Editing a nanobody against a DUF222 domain-containing protein

The target is a DUF222 domain-containing protein from Actinomycetes, possibly a single domain of it. The site considered here is mostly helical, with a short loop, and mixes charged and hydrophobic side chains.

Target sequence: MPGAGYPEDAPLEDTMSTRADHGHELIPRPEPTPEALRAALAVVAPGRLTEMRAGKDEAFAKAVQWQSLSPVQSWVLLWARDIEIARRPDLSTRYVRARADLEHEDPLIAESALRDLGAVLDEAMNV

Starting nanobody: EVQLVESGGGLVQPGGSLRLSCAASGVTFSDTIMGWFRQAPGKGREFVATHRRSETGSRTNYADSVKGRFTISRDNAGNSVYLQMNSLRAEDTAVYYCLFVSLGPDTPSRVSWYWGQGTQVTVSS

Computed backbone of the complex, before any changes:
């Protein structure tokens, strides 16, 4: 079921003449393979490489235990999402703002932040 | 791997009350949001209420349309959320969806987002 993360009525990206362009990419989108994702992470967030390796080791252990590739596939999808956000400053800015605003005392802002968080995560998963 | 089971929907007269329940099976996380959204026919999914539990305490938020009539609560273990709906109106008719969000460390890979299957609430005069 699609969640609150669908970008309903999202505006088209404006021209360079009217506002700052936040749609650029720091690196091209990596292939959704362990090696390509690791290479991309080394560029956009090298401090997270140890976390990525530990998660991979856990996923492989579960795959052997369960005789299923599902844990490895999940690991790939989740890291692909994180890297999609990290490589696109427009997504990373929205993510950081939404996480911060979840604690906002104004319920309208906190509700909007929850919707924005879902939208960013959904956009990152669907590309 | 979290699964959400909603219950408590049904048919009720205007001015009546219902209590929705949602139970999350699986792992309990330290920073989580549970809550309710609703969707009437031909409309988008609308925020109703949320309850956030974190290390700094808990926080509830309500849509203006339900304030004073609906109350969200959460059991002590944090795995179940309830929506007490009083003074129900025809415009409250919708499918109500439970939401569970896990907000792990401040990274996108630790955020988990799950929806329930929905429970129908019908307020009919």
């Amino acid at each position: 079921m699609p969640g609150a993360g669908y970008p309903e009525d999202a505006p088209l990206e404006d021209t360079m003449s009217t506002r700052a362009d936040h749609g650029h990419e720091l690196i091209p989108r990596p292939e959704p393979t362990p090696e390509a994702l690791r290479a991309a992470l080394a560029v956009v967030a090298p401090g997270r490489l140890t976390e990525m390796r530990a998660g991979k080791d856990e996923a492989f252990a579960k795959a052997v235990q369960w005789q299923s590739l599902s844990p490895v596939q999940s690991w790939v999808l989740l890291w692909a999402r994180d890297i999609e956000i990290a490589r696109r400053p427009d997504l990373s800015t929205r993510y950081v703002r939404a996480r911060a605003d979840l604690e906002h005392e104004d319920p309208l802002i906190a509700e909007s932040a929850l919707r924005d968080l879902g939208a960013v995560l959904d956009e990152a998963m669907n590309v | 791997e979290v699964q959400l089971v909603e219950s408590g929907g049904g048919l009720v007269q205007p001015g009546g009350s219902l209590r929705l329940s949602c139970a999350a099976s699986g792992v309990t996380f330290s920073d989580t949001i549970m809550g309710w959204f609703r969707q009437a026919p031909g409309k988008g999914r609308e925020f109703v209420a949320t309850h956030r539990r974190s290390e700094t305490g808990s926080r509830t938020n309500y849509a203006d349309s339900v304030k004073g009539r609906f109350t969200i609560s959460r059991d002590n273990a944090g795995n179940s959320v309830y929506l007490q709906m009083n003074s129900l109106r025809a415009e409250d008719t919708a499918v109500y969806y439970c939401l569970f969000v896990s907000l792990g460390p401040d990274t996108p890979s630790r955020v988990s987002w799950y929806w329930g299957q929905g429970t129908q609430v019908t307020v009919s005069s």

All structures here, and all verdicts on whether an edit helps or harms binding, are computed rather than measured. Numbering runs sequentially along each chain and follows no antibody scheme. Each mutant is compared with the parent sequence, the best design up to that point. The starting nanobody cannot be placed reliably on the target.

1. S102A, D106S and V111T in the binder's CDR3 loop produce tighter predicted binding than the starting sequence. Thr111 hydrogen-bonds to the target's Tyr95 and Arg99, makes a backbone hydrogen bond with Arg81 and rests against Leu121. Binder Ser106 only grazes the target, and Ala102 makes no lasting contact. Threonine offers a hydroxyl that valine lacks, which may help, though the edits are not tested separately. All three carry forward.

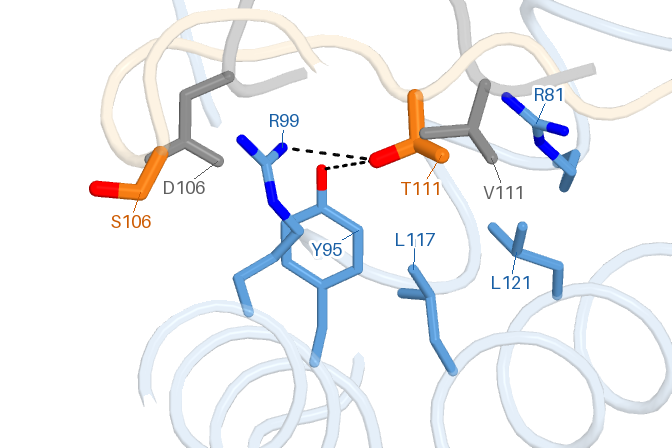
V111T and D106S, with old side chains in gray, new ones in orange, and target residues including Arg81, Tyr95 and Arg99 in blue. Here and below, any dashes link polar atoms that lie close in one sampled model; only those that persist from model to model count as bonds in the text.

2. Introduced into CDR3, P108L gives a much lower predicted affinity. Pro108 only brushes target Arg48, yet the mutant has no dependable placement. That slight contact does not explain the result.

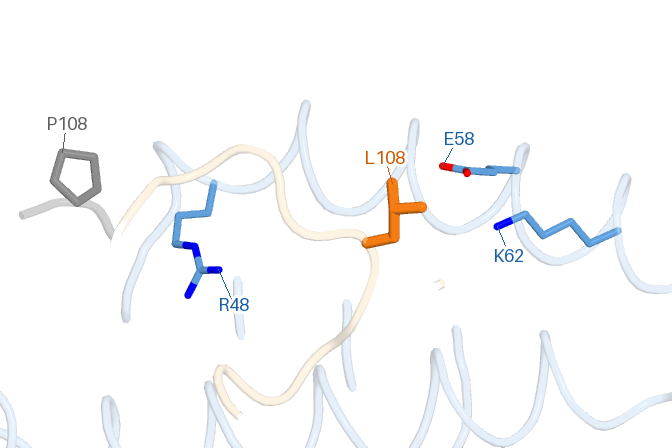
P108L overlaid on the parent's pose, with target Arg48, Glu58 and Lys62.

3. G104E and T111R in CDR3 greatly weaken modelled binding, leaving the pose uncertain. In the parent sequence, Gly104 makes a backbone hydrogen bond with target Arg99, while Thr111 bonds to target Arg81, Tyr95 and Arg99. A new arginine could be repelled by those two, and glutamate may not fit where glycine does.

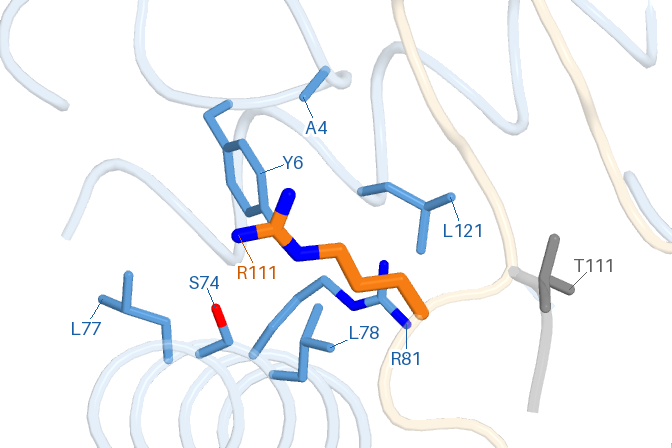
T111R on the parent's pose, with target Leu78, Arg81 and Leu121.

4. L103V in CDR3, compared with the parent sequence, produces far looser predicted binding. Leu103 lies against target Arg99 and Leu102, whereas valine yields no reliable complex. Both are hydrophobic, so reach and shape probably matter: valine is shorter and branches closer to the backbone.

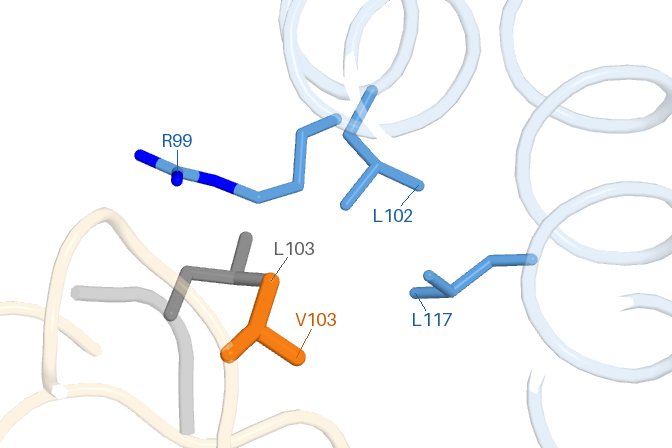
L103V with target Arg99, Leu102 and Leu117.

5. Placed in CDR2, R52E severely compromises the computed affinity. Arg52 forms a salt bridge with target Glu103 and hydrogen-bonds to the backbone of target Leu102. The mutant finds no settled pose, plausibly because reversing the charge turns attraction into repulsion.

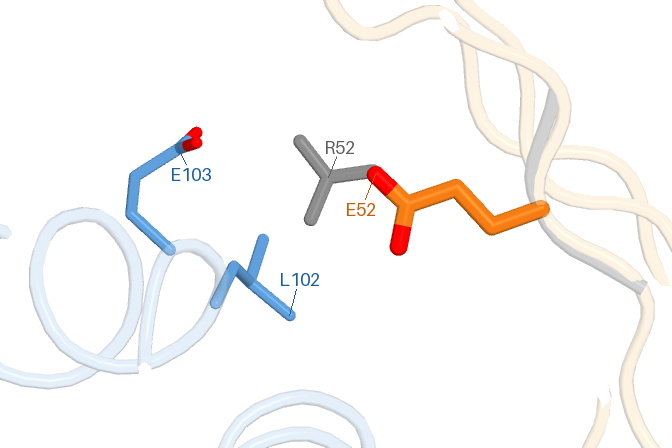
R52E superimposed on the parent's pose, with target Leu102 and Glu103.

6. L103R and G104Y in CDR3 are predicted to weaken binding sharply. The original pair supplies packing against target Arg99 and Leu102 and a backbone hydrogen bond to Arg99. The mutant cannot be placed with confidence, perhaps because it brings both positive charge and bulk up to that arginine.

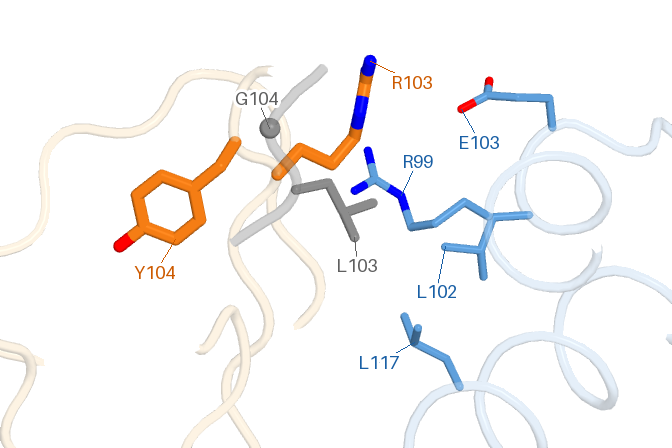
L103R and G104Y on the parent's pose, with target Arg99, Leu102 and Glu103.

7. I33L in CDR1 and S106N in CDR3 produce tighter modelled binding than the parent sequence. Leu33 meets target Leu114 as isoleucine did, and Asn106, like serine, only skims target Arg99. New packing appears elsewhere: binder Arg52, Arg59 and Thr107 settle against target Glu103, Glu105 and Tyr95, respectively. This suggests a subtle adjustment of fit that cannot be assigned to either edit alone. Both are kept.

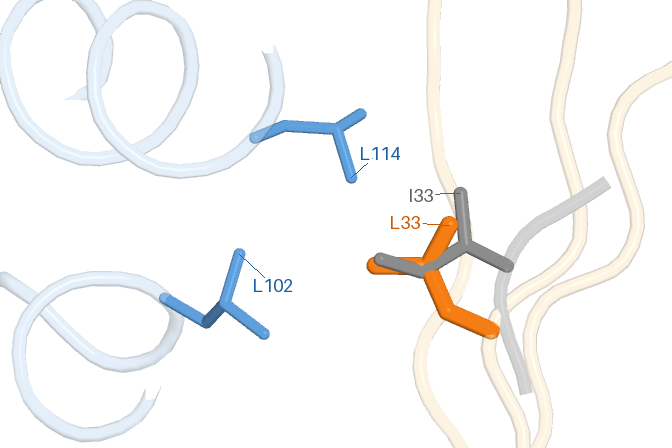
I33L with target Leu102 and Leu114.

8. Introduced into CDR3, G104S and S109R give a greatly reduced predicted affinity and no trustworthy pose. Gly104 and Ser109 make backbone hydrogen bonds with target Arg99 and Tyr95, respectively. Larger side chains might disrupt such bonds indirectly by changing how the loop lies.

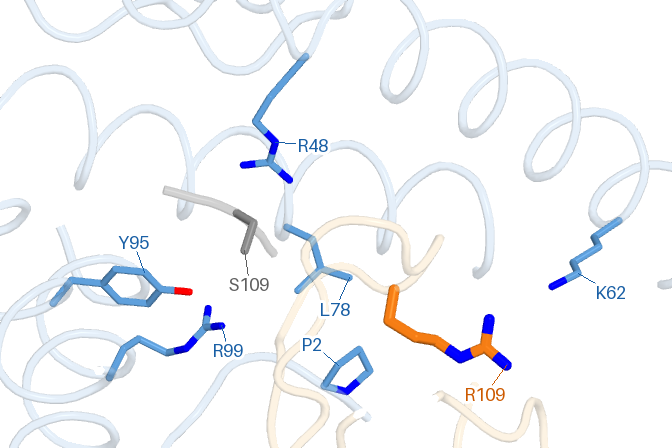
S109R overlaid on the parent's pose, with target Arg48, Tyr95 and Arg99.

9. L33A in CDR1 and L103M in CDR3 strongly weaken computed binding. Leu33 covers target Leu114, and Leu103 meets target Arg99 and Leu102, but the mutant has no clear placement. Alanine may leave a gap, and flexible methionine may be a poor substitute for leucine's branched shape.

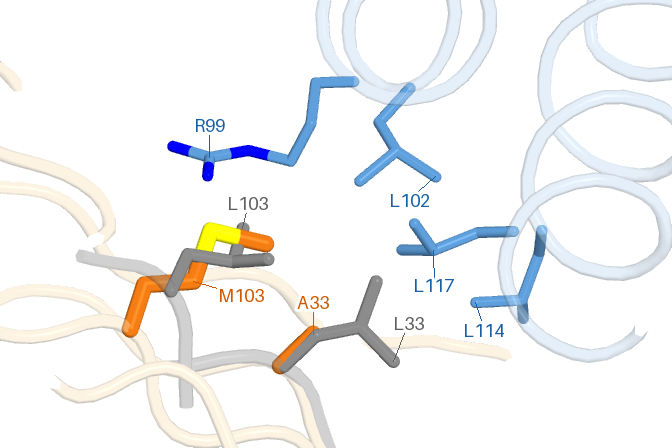
L103M and L33A on the parent's pose, with target Arg99, Leu102, Leu114 and Leu117.

10. W113F in CDR3 produces much looser predicted binding than the parent sequence. Trp113 spreads across target Leu114, Leu117, Gly118 and Leu121, and also engages the target's N-terminal stretch, hydrogen-bonding to the backbone of Gly3 and Ala4. Phenylalanine is smaller and lacks the ring NH, which may explain why the pose becomes unreliable.

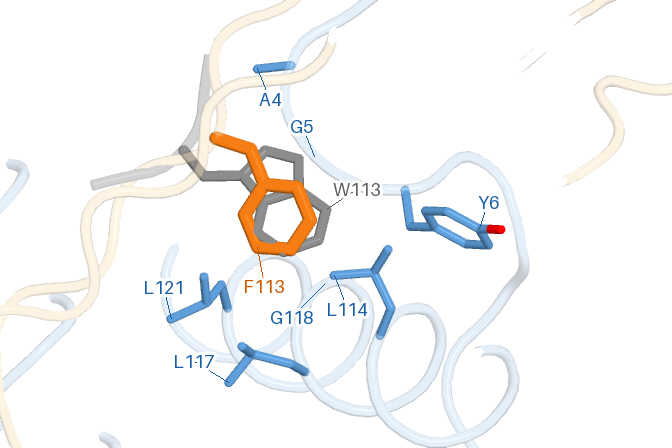
W113F with target Ala4, Leu114, Leu117, Gly118 and Leu121.

11. Together in CDR3, L103K, T107E and S109Y give a badly compromised modelled affinity, with no convincing complex. In the parent sequence, Leu103 rests on target Arg99 and Leu102, Thr107 touches target Tyr95 and Val96, and Ser109 has a backbone hydrogen bond with that tyrosine. Two new charges and a bulky ring could each disturb this fit.

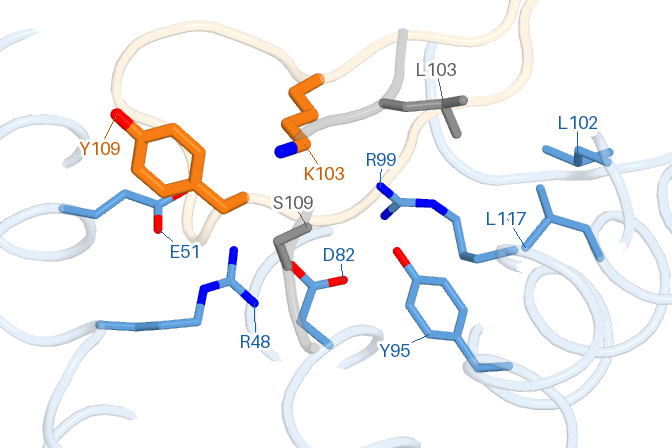
S109Y and L103K on the parent's pose, with target Arg48, Tyr95, Arg99 and Leu102.

12. R110N and T111L in CDR3 are expected to weaken binding greatly, and the pose is left undefined. Arg110 forms a salt bridge with target Asp82 and leans on target Trp79, despite the target's nearby Arg48 and Arg81. Asparagine cannot supply that charge, and leucine lacks the hydroxyl that Thr111 offers target Tyr95. Either loss could matter.

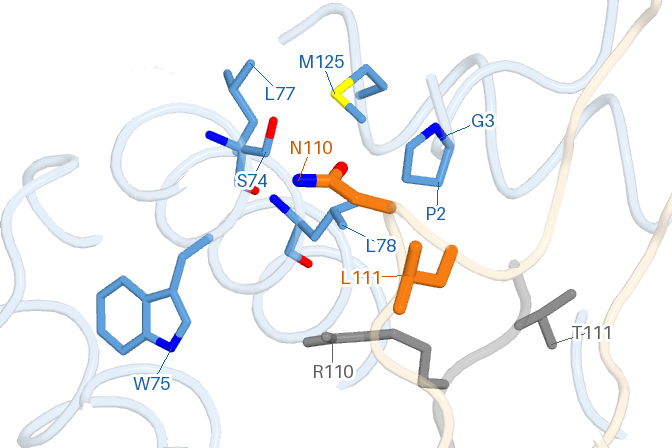
R110N and T111L on the parent's pose, with target Trp75, Leu77 and Leu78.

13. Y114K in the binder's CDR3 produces far looser computed binding than the parent sequence. Tyr114 sits against target Pro2, while the lysine mutant has no secure placement. Aromatic rings pair well with proline, although this contact alone hardly explains so large a drop.

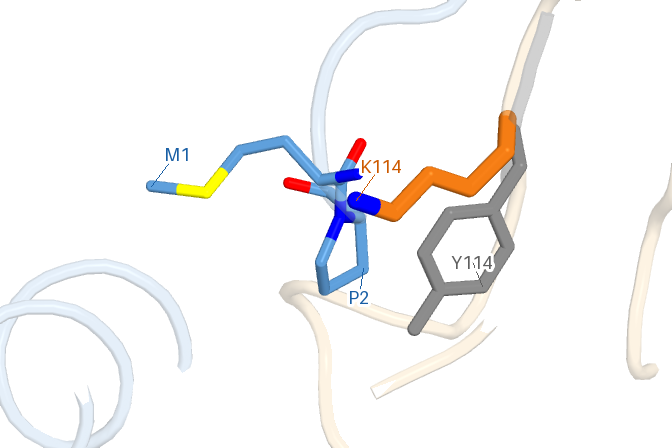
Y114K superimposed on the parent's pose, with target Met1 and Pro2.

14. Introduced across the three CDRs, L33R, R59T and R110W give a far poorer predicted affinity and an uncertain pose. The first puts a charge where leucine met target Leu114. The second shortens a residue that hydrogen-bonds to the backbone of target Glu103, His104 and Glu105. The third removes the salt-bridge partner of target Asp82. Their effects cannot be separated.

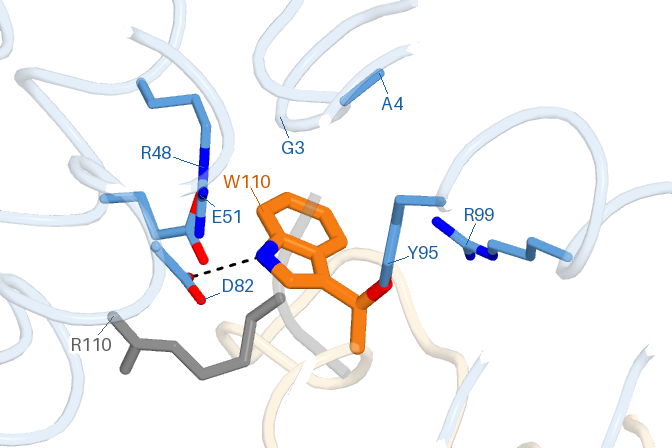
R110W with target Arg48, Glu51, Asp82 and Tyr95.

15. P108L in CDR3, tried on the current parent sequence, greatly strengthens predicted binding and is kept. Where proline grazed target Arg48 and Tyr95, Leu108 makes a backbone hydrogen bond with Arg48. The pose shifts: binder Asn106 gains a backbone hydrogen bond with target Arg99, while binder Arg52 and Thr107 lose the packing gained in mutant 7. This design differs from mutant 2 only by I33L and S106N, so one or both may let the loop make use of the freedom that removing proline gives.

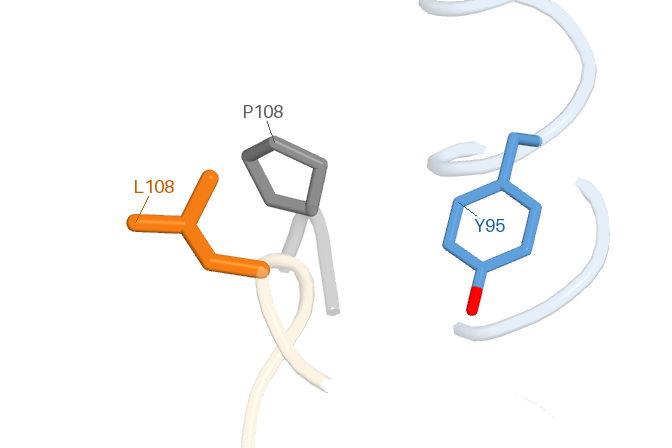
P108L with target Tyr95.

16. R110P in CDR3 produces much looser modelled binding than the parent sequence. Arg110 pairs with target Asp82 and lies along target Leu78 and Trp79, whereas proline contacts only target Arg48. Losing the salt bridge and packing apparently outweighs any relief of repulsion from the target's arginines, and proline may also strain the loop.

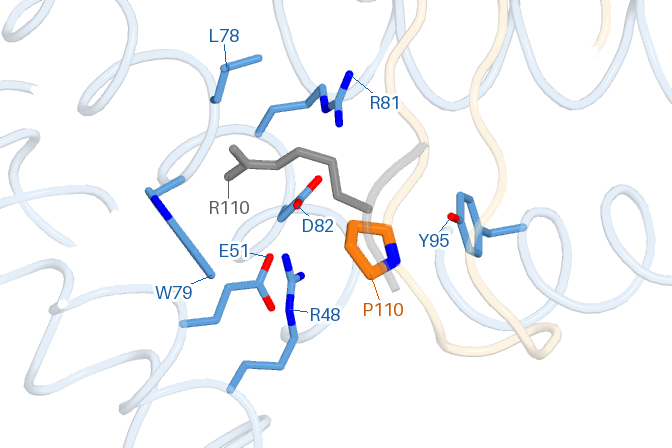
R110P with target Arg48, Leu78, Trp79 and Asp82.

The best design is mutant 15, which differs from the start by I33L, S102A, D106N, P108L and V111T. It has a confidently modelled interface and far better predicted binding than the starting nanobody.

Final sequence: EVQLVESGGGLVQPGGSLRLSCAASGVTFSDTLMGWFRQAPGKGREFVATHRRSETGSRTNYADSVKGRFTISRDNAGNSVYLQMNSLRAEDTAVYYCLFVALGPNTLSRTSWYWGQGTQVTVSS

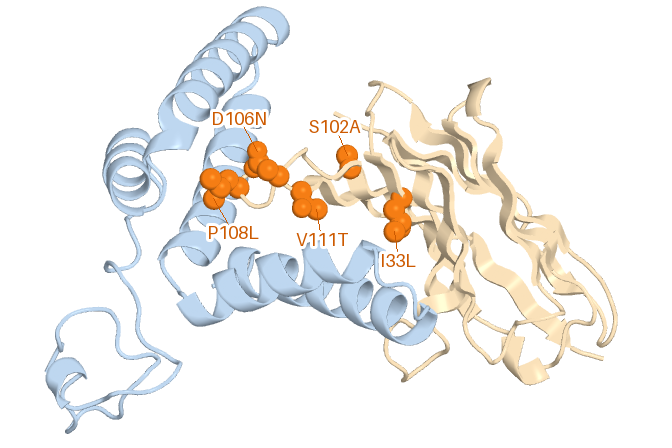
The whole final complex, with the target in pale blue, the binder in pale orange and the side chains changed from the start as orange spheres.

Against this target, the predictions favor well-fitted hydrophobic side chains over its helical leucines. Binder Leu33, Phe37 and Leu99 gather on target Leu114, binder Leu103 covers target Leu102, and binder Trp113 reaches from target Leu114 to Leu121. They also favor binder arginines at 52 and 110, paired with target Glu103 and Asp82, and at 59, facing the backbone of the target's loop. In CDR3, Gly104, Asn106, Leu108, Ser109 and Thr111 provide backbone hydrogen bonds to the target's Arg48, Arg81, Tyr95 and Arg99, with the threonine adding a hydroxyl for Tyr95.

Single edits argue against shrinking binder Leu103 or Trp113, reversing the charge at 52, or placing proline at 110 or lysine at 114. Replacing Gly104 also looks unfavorable, though it is tested only alongside other edits. Leucine at 108 is favored only with Leu33 and Asn106 in place among the designs tried, so an edit rejected in one parent sequence can deserve another test in a later one.